The target was COX assembly mitochondrial protein, from Chordata.

Target sequence: MPSETEVVEPPLRHVETDVLIPKMMRAKAKERCHQEVKEFTDCCKDSGLGMVLKCRTQNSQLRACLTKYYKDPEFYDMCKQEYLQQKREFQETGIRKSSKTSSKLPTTM

Starting nanobody, numbered sequentially along the chain: QVQLVETGGGLVQPGGSLRLSCTASGYTYDNSADNWVRQAPGKGLEWLSGIDAKNGKAYYVDSVKGRFTISRDNAKNTLYLQMNSLQPDDTAVYFCARVEFEDGIPISIYWGQGTQVTVSS

Modelled complex:
Amino acid sequence: MPSETEVVEPPLRHVETDVLIPKMMRAKAKERCHQEVKEFTDCCKDSGLGMVLKCRTQNSQLRACLTKYYKDPEFYDMCKQEYLQQKREFQETGIRKSSKTSSKLPTTM
Amino acid sequence: QVQLVETGGGLVQPGGSLRLSCTASGYTYDNSADNWVRQAPGKGLEWLSGIDAKNGKAYYVDSVKGRFTISRDNAKNTLYLQMNSLQPDDTAVYFCARVEFEDGIPISIYWGQGTQVTVSS
Repeated sequence: MPSETEVVEPPLRHVETDVLIPKMMRAKAKERCHQEVKEFTDCCKDSGLGMVLKCRTQNSQLRACLTKYYKDPEFYDMCKQEYLQQKREFQETGIRKSSKTSSKLPTTM
Repeated sequence: QVQLVETGGGLVQPGGSLRLSCTASGYTYDNSADNWVRQAPGKGLEWLSGIDAKNGKAYYVDSVKGRFTISRDNAKNTLYLQMNSLQPDDTAVYFCARVEFEDGIPISIYWGQGTQVTVSS
């Protein structure tokens, strides 16, 4: 009895496609670009008011790294699947029943 | 993406005044620090002034203190630079730049296209 026991995921809601998945993408891209984030933030911390001028290279490198992930369809799919997995784990013990988990949903901030 | 557009440049006589504007599309001033920078002909970029959106504290390079005033209008999403007592060596392209913060950490810097200010007799 193959497909009758599988949960068919509903179409994504507008909030999921427009807010929740992009939020996860931003958090995950910052993780992938952690070195560029560190270099930019260290430059800004060291430069104080002068960061606008002194950190232009680090800013460009960080934006290039982040943009690479934002434009990557495989990265989008990975973030989408992770979001859906977290959603299912929160809801799961069968079709439409919630599963108890005491850990916070790992939606991005 | 944040877009910044400067306006208000032009030709003015020595001793005159101008007010520059920098309008951000779709952004609020909380969690940002806004800046004015200029580039005189044949010279590098010079930071002039900054304002912290969170506490409103303003900062100036010594050469413009007392002559230039940075401010912002939350309702219009607009940063201003009031420039008084202009001299020929204030002639430059003036840029606004915005540092965005997330959780107190700088995450990006955006720049406008610049507006020309010419101080000449």

All structures and changes in binding described here were predicted, not measured.

## Mutant 1: D103→E

The first swap lengthened D103, an acidic residue in the binder's CDR3 loop that had no stable contact with the target. Predicted affinity was maintained, and the starting design remained the incumbent, the best design so far.

E103 found no steady partner either, although binder I109 picked up target M51. Extending an unengaged side chain while keeping its charge apparently mattered little.

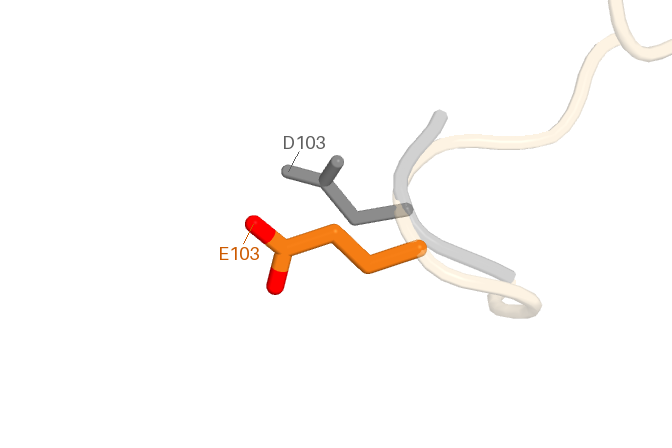
D103→E, with the old side chain in gray and the new one in orange; target residues, blue in the close-ups, were too distant to draw here. Only one of the repeated predictions is pictured each time, with dashes for its possible hydrogen bonds; a bond that most other predictions lack is treated as absent in the text.

## Mutant 2: I109→V

In CDR3, I109 rested against target F40 and N59, and its backbone hydrogen-bonded to N59. The change to valine seemed to hurt predicted binding, so isoleucine stayed.

V109 kept the same partners and the hydrogen bond, so the contacts alone did not explain the loss. With one carbon fewer, valine may have filled the space less snugly.

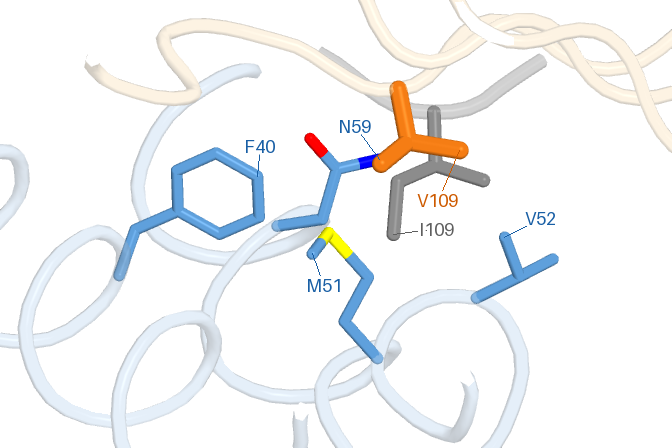
I109→V beside target F40, M51, V52 and N59.

## Mutant 3: S108→L

The small, polar S108 of CDR3 only grazed target F40 and N59. In the modelled complex, the leucine mutant bound more favorably than the incumbent and replaced it.

L108 lay against target L62, R63 and L66. The pose shifted: binder Q1 reached target Y70 and binder I109 reached M51, while binder N35 and V99 left target V52 and M51, respectively. The gain plausibly came from burying a hydrophobic side chain against the helix's leucines and the aliphatic stem of its arginine.

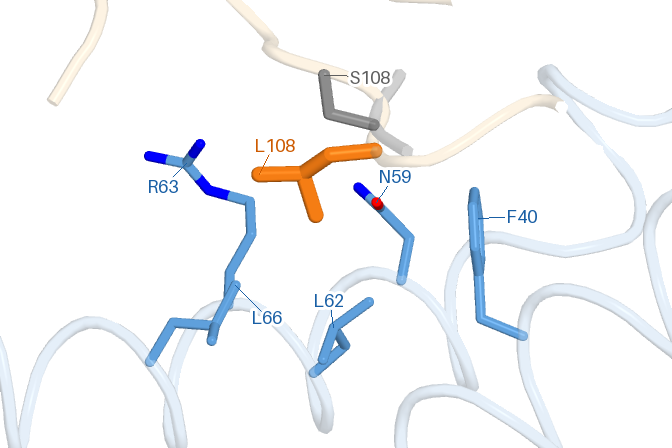
S108→L with target F40, N59, L62, R63 and L66.

## Mutant 4: L108→R

Arginine replaced the new CDR3 leucine that touched target L62, R63 and L66. Compared with the incumbent, this mutant ranked lower for predicted binding and was dropped.

R108 merely brushed target F40 and N59, as serine had. The pose moved again, undoing the contact changes that had accompanied leucine and bringing binder Y59 against target L49. A positive charge was probably ill suited to a hydrophobic patch bordered by target R63.

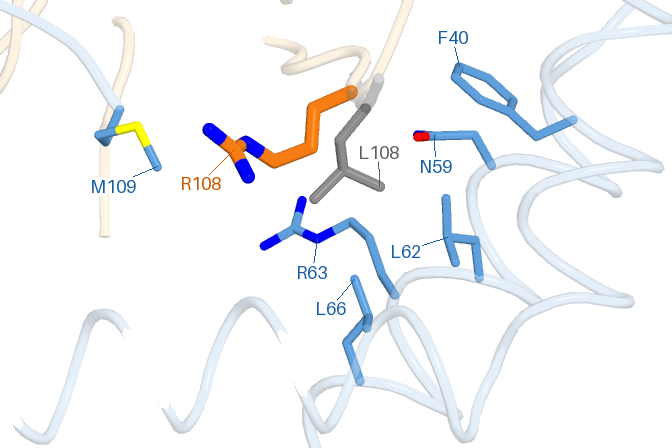
L108→R with target F40, N59, L62, R63, L66 and M109.

## Mutant 5: E102→W

E102 in CDR3 formed a salt bridge with target K30. With tryptophan in its place, computed binding was far stronger, and the design carrying both L108 and W102 became the incumbent.

W102 lay against target R26, K30 and L66, and binder D103 took over the salt bridge to K30. As the pose shifted, binder W47 and V99 gained target L49 and M51, while binder Q1, L45 and P106 lost target Y70, R56 and M51, respectively. The broad indole ring likely covered the nonpolar stems of the basic residues and the nearby leucine, adding buried surface while K30 still had a charge partner.

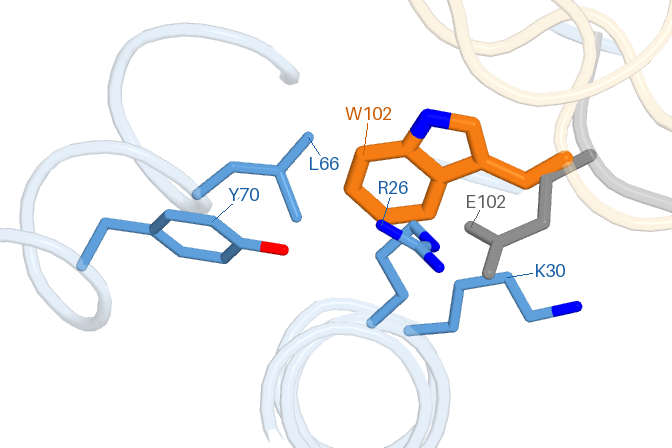
E102→W, with the old binder laid onto the new pose, near target R26, K30, L66 and Y70.

## Mutant 6: Y59→W

Y59, in the binder's CDR2, leaned on L49 in a target loop. Predicted binding after the swap to tryptophan was about the same, and tyrosine was retained.

W59 touched the same leucine. Either aromatic ring seemed sufficient, and the larger one reached no additional partner.

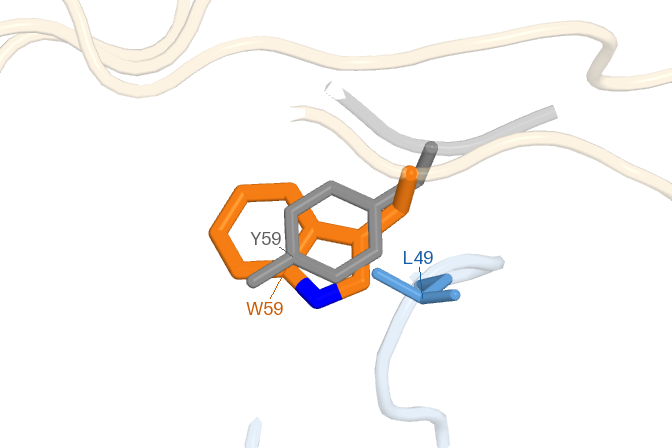
Y59→W next to target L49.

## Mutant 7: W102→D

Aspartate replaced the CDR3 tryptophan that covered target R26, K30 and L66. Predicted affinity worsened sharply, and the incumbent stood.

D102 made only glancing contact with K30. Binder D103 lost its salt bridge, and binder Y29 and P106 parted from target R26 and F40, respectively. Although an acid might look like a natural match for basic neighbors, this short one apparently could not replace the surface that tryptophan buried.

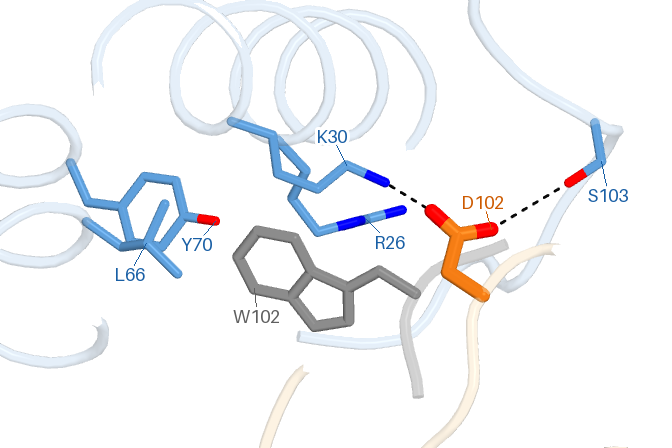
W102→D with target R26, K30, L66, Y70 and S103.

## Mutant 8: I109→W

In the incumbent, I109 of CDR3 sat against target F40, V52 and N59, with backbone hydrogen bonds to N59 and R63. The change to tryptophan appeared to hurt modelled binding severely and was not kept.

The mutant could not be placed on the target with confidence, so no new contacts could be assigned. One possibility was that the bulky ring did not fit where the binder's backbone ran so close to the helix.

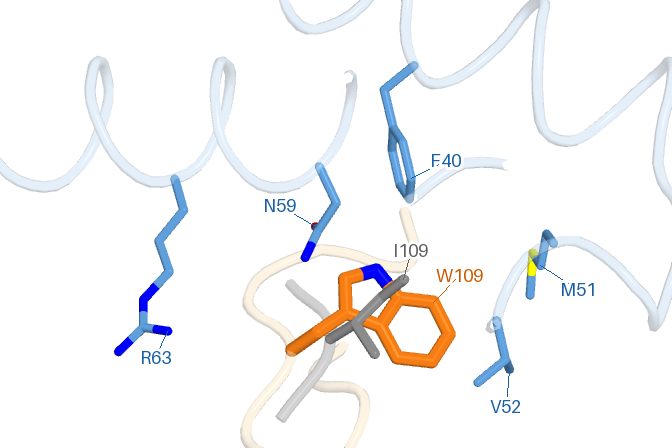
I109→W with target F40, M51, V52, N59 and R63.

## Mutant 9: Y110→D

Y110, at the end of CDR3, was in only marginal contact with target R63. In the computed complex, the aspartate mutant bound less favorably than the incumbent, so tyrosine remained.

D110 did form a salt bridge with R63, which left the loss unexplained by the contacts. The ion pair may not have repaid the cost of stripping water from the charges, or tyrosine may have supported the loop's shape.

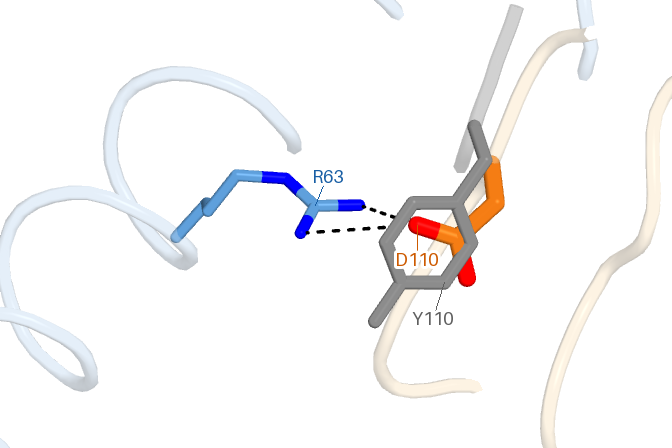
Y110→D beside target R63.

## Mutant 10: I107→F

I107 in CDR3 nestled among target K30, V37 and L62, with a backbone hydrogen bond to N59. Set against the incumbent, the phenylalanine mutant ranked far lower for predicted binding and was discarded.

F107 kept the hydrogen bond but exchanged its side-chain partners for target L66. Binder W102 lost L66 and gained target A27, while binder P106 traded target T41 for M51. The ring probably could not occupy isoleucine's niche and disturbed its neighbors by settling elsewhere.

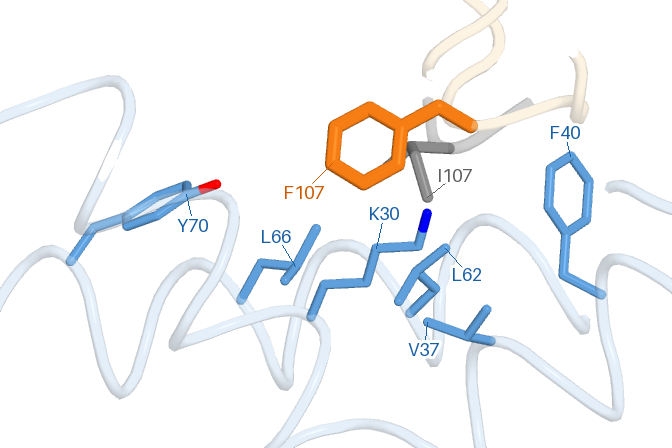
I107→F among target K30, V37, F40, L62, L66 and Y70.

## Mutant 11: P106→V

P106 of CDR3 pressed against the target helix bearing F40, T41 and C44. With valine there, binding was predicted to be much weaker than for the incumbent, and proline stayed.

No reliable pose emerged, so contacts offered no explanation. Valine is similar in size but lacks the ring that restrains proline's backbone, and that restraint may have held the loop in a shape suited to the target.

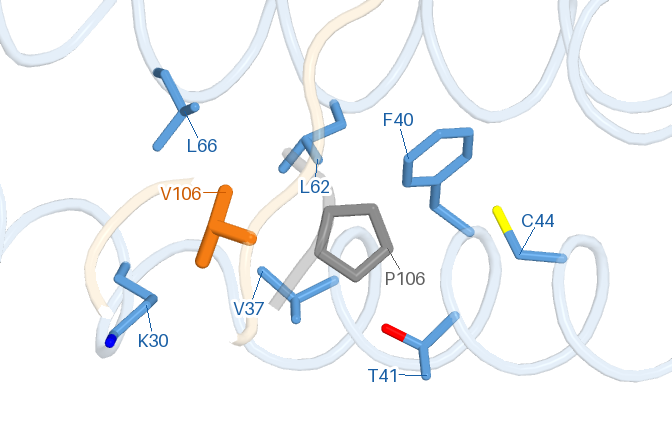
P106→V with target residues including V37, F40, T41 and C44.

## Mutant 12: W102→Y

This swap put a smaller, more polar aromatic residue in CDR3 where W102 met target R26, K30 and L66. Modelled binding afterward was far weaker, and tryptophan was kept.

Y102 made no lasting contact with the target. Binder P106 also lost target F40 and T41, and binder I107 lost K30. Aromatic character alone was evidently insufficient; the indole's size and shape probably helped seat the neighboring stretch of loop as well.

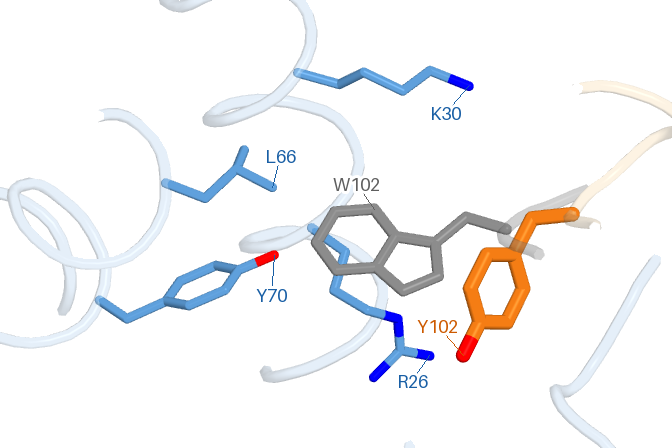
W102→Y near target R26, K30, L66 and Y70.

## Mutant 13: L108→G

Glycine removed the CDR3 side chain that rested on target R63 and L66. Computed affinity fell steeply, leaving the incumbent in place.

G108 only skimmed target F40 and N59. Binder I107 lost target K30 and V37 along with its hydrogen bond to N59, although binder I109 gained target C55. The swap likely both removed a hydrophobic anchor and loosened the backbone around it.

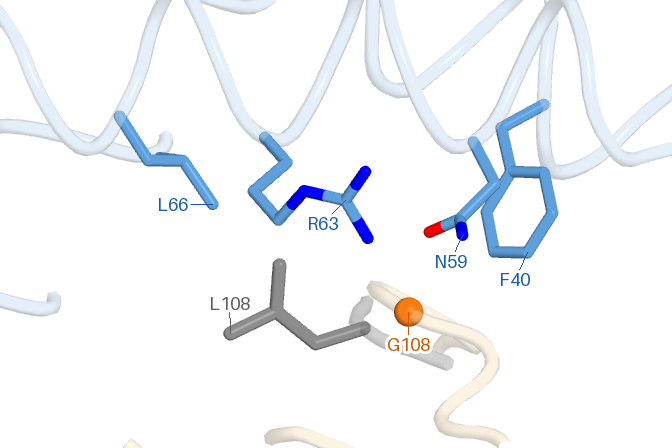
L108→G with target F40, N59, R63 and L66.

## Mutant 14: Y29→A

Y29, in the binder's CDR1, lay against target R26. Trimming it to alanine seemed to do essentially nothing to predicted binding, and the incumbent was unchanged.

A29 had no steady target partner, so a contact had vanished at little apparent cost. It may have been dispensable because binder W102 also covered R26.

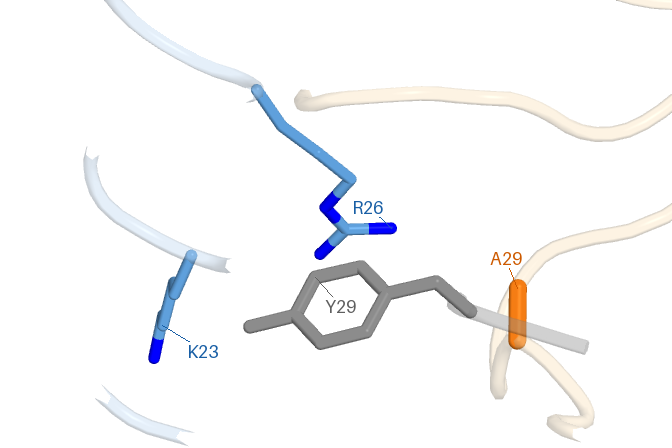
Y29→A near target K23 and R26.

## Mutant 15: L108→S

The CDR3 leucine touching target R63 and L66 was returned to the original serine, now with W102 present. In the predicted complex, this mutant bound much less favorably than the incumbent and was set aside.

S108 hydrogen-bonded to R63, but the contact with L66 was gone, and binder I107 lost target V37. A polar bond seemed a poor substitute for hydrophobic burial, and W102 had not made the leucine redundant.

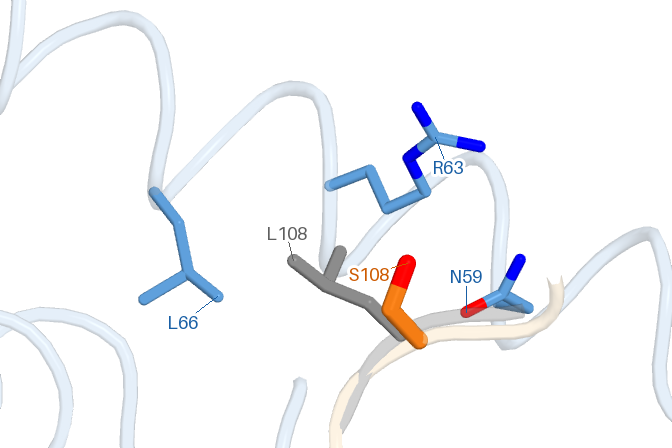
L108→S beside target N59, R63 and L66.

## Mutant 16: I107→L

Leucine replaced its isomer I107, the CDR3 residue that touched target K30, V37 and L62 and made a backbone hydrogen bond to N59. Against the incumbent, the mutant ranked far lower for computed binding, so isoleucine was retained.

L107 preserved all of these contacts, which therefore could not account for so large a loss. Both leucine and phenylalanine lack isoleucine's branch at the β-carbon, which may have mattered for close fit or for an extended backbone.

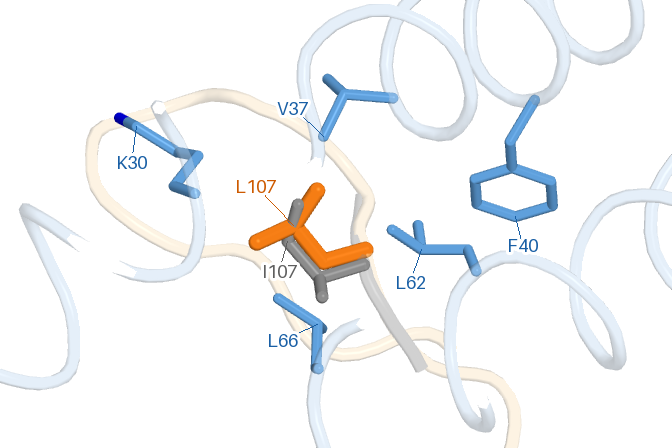
I107→L among target K30, V37, F40, L62 and L66.

## The resulting design and the target's preferences

The best design overall carried S108→L and E102→W. It was predicted to bind far better than the starting nanobody, with a confidently modelled interface.

Final sequence: QVQLVETGGGLVQPGGSLRLSCTASGYTYDNSADNWVRQAPGKGLEWLSGIDAKNGKAYYVDSVKGRFTISRDNAKNTLYLQMNSLQPDDTAVYFCARVEFWDGIPILIYWGQGTQVTVSS

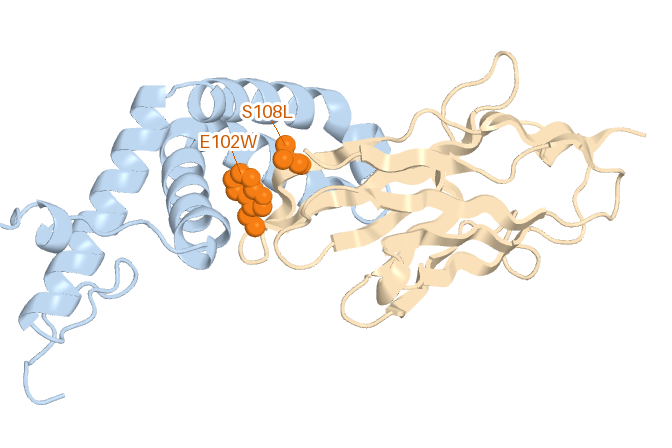
The whole final complex, with the target in pale blue, the binder in pale orange and the changed side chains, W102 and L108, as orange spheres.

The predictions favored an interface carried by a largely hydrophobic CDR3 lying against the target's helices. Binder position 102 did best with tryptophan across target R26, K30 and L66, well ahead of either acid or tyrosine. Position 108 preferred leucine against target R63 and L66 over serine, glycine or arginine. Around these, the models favored rigid proline at 106, against target F40, T41 and C44, and isoleucine at 107 and 109, where the backbone hydrogen-bonded to target N59.

Other binder positions were more forgiving: 103 accepted either acid, 59 accepted tyrosine or tryptophan, and 29 could lose its ring. Binder framework residues V37, L45, W47 and W111 covered the region around target L49, V52 and L53, but their importance went untested.

The predictions argued against changing the size or branching of the CDR3 isoleucines, even conservatively, and against giving up the proline. They also disfavored trading a large side chain for a polar link to target R63, as at binder positions 108 and 110. Even beside this target's positive charges, they favored closely fitting nonpolar surface.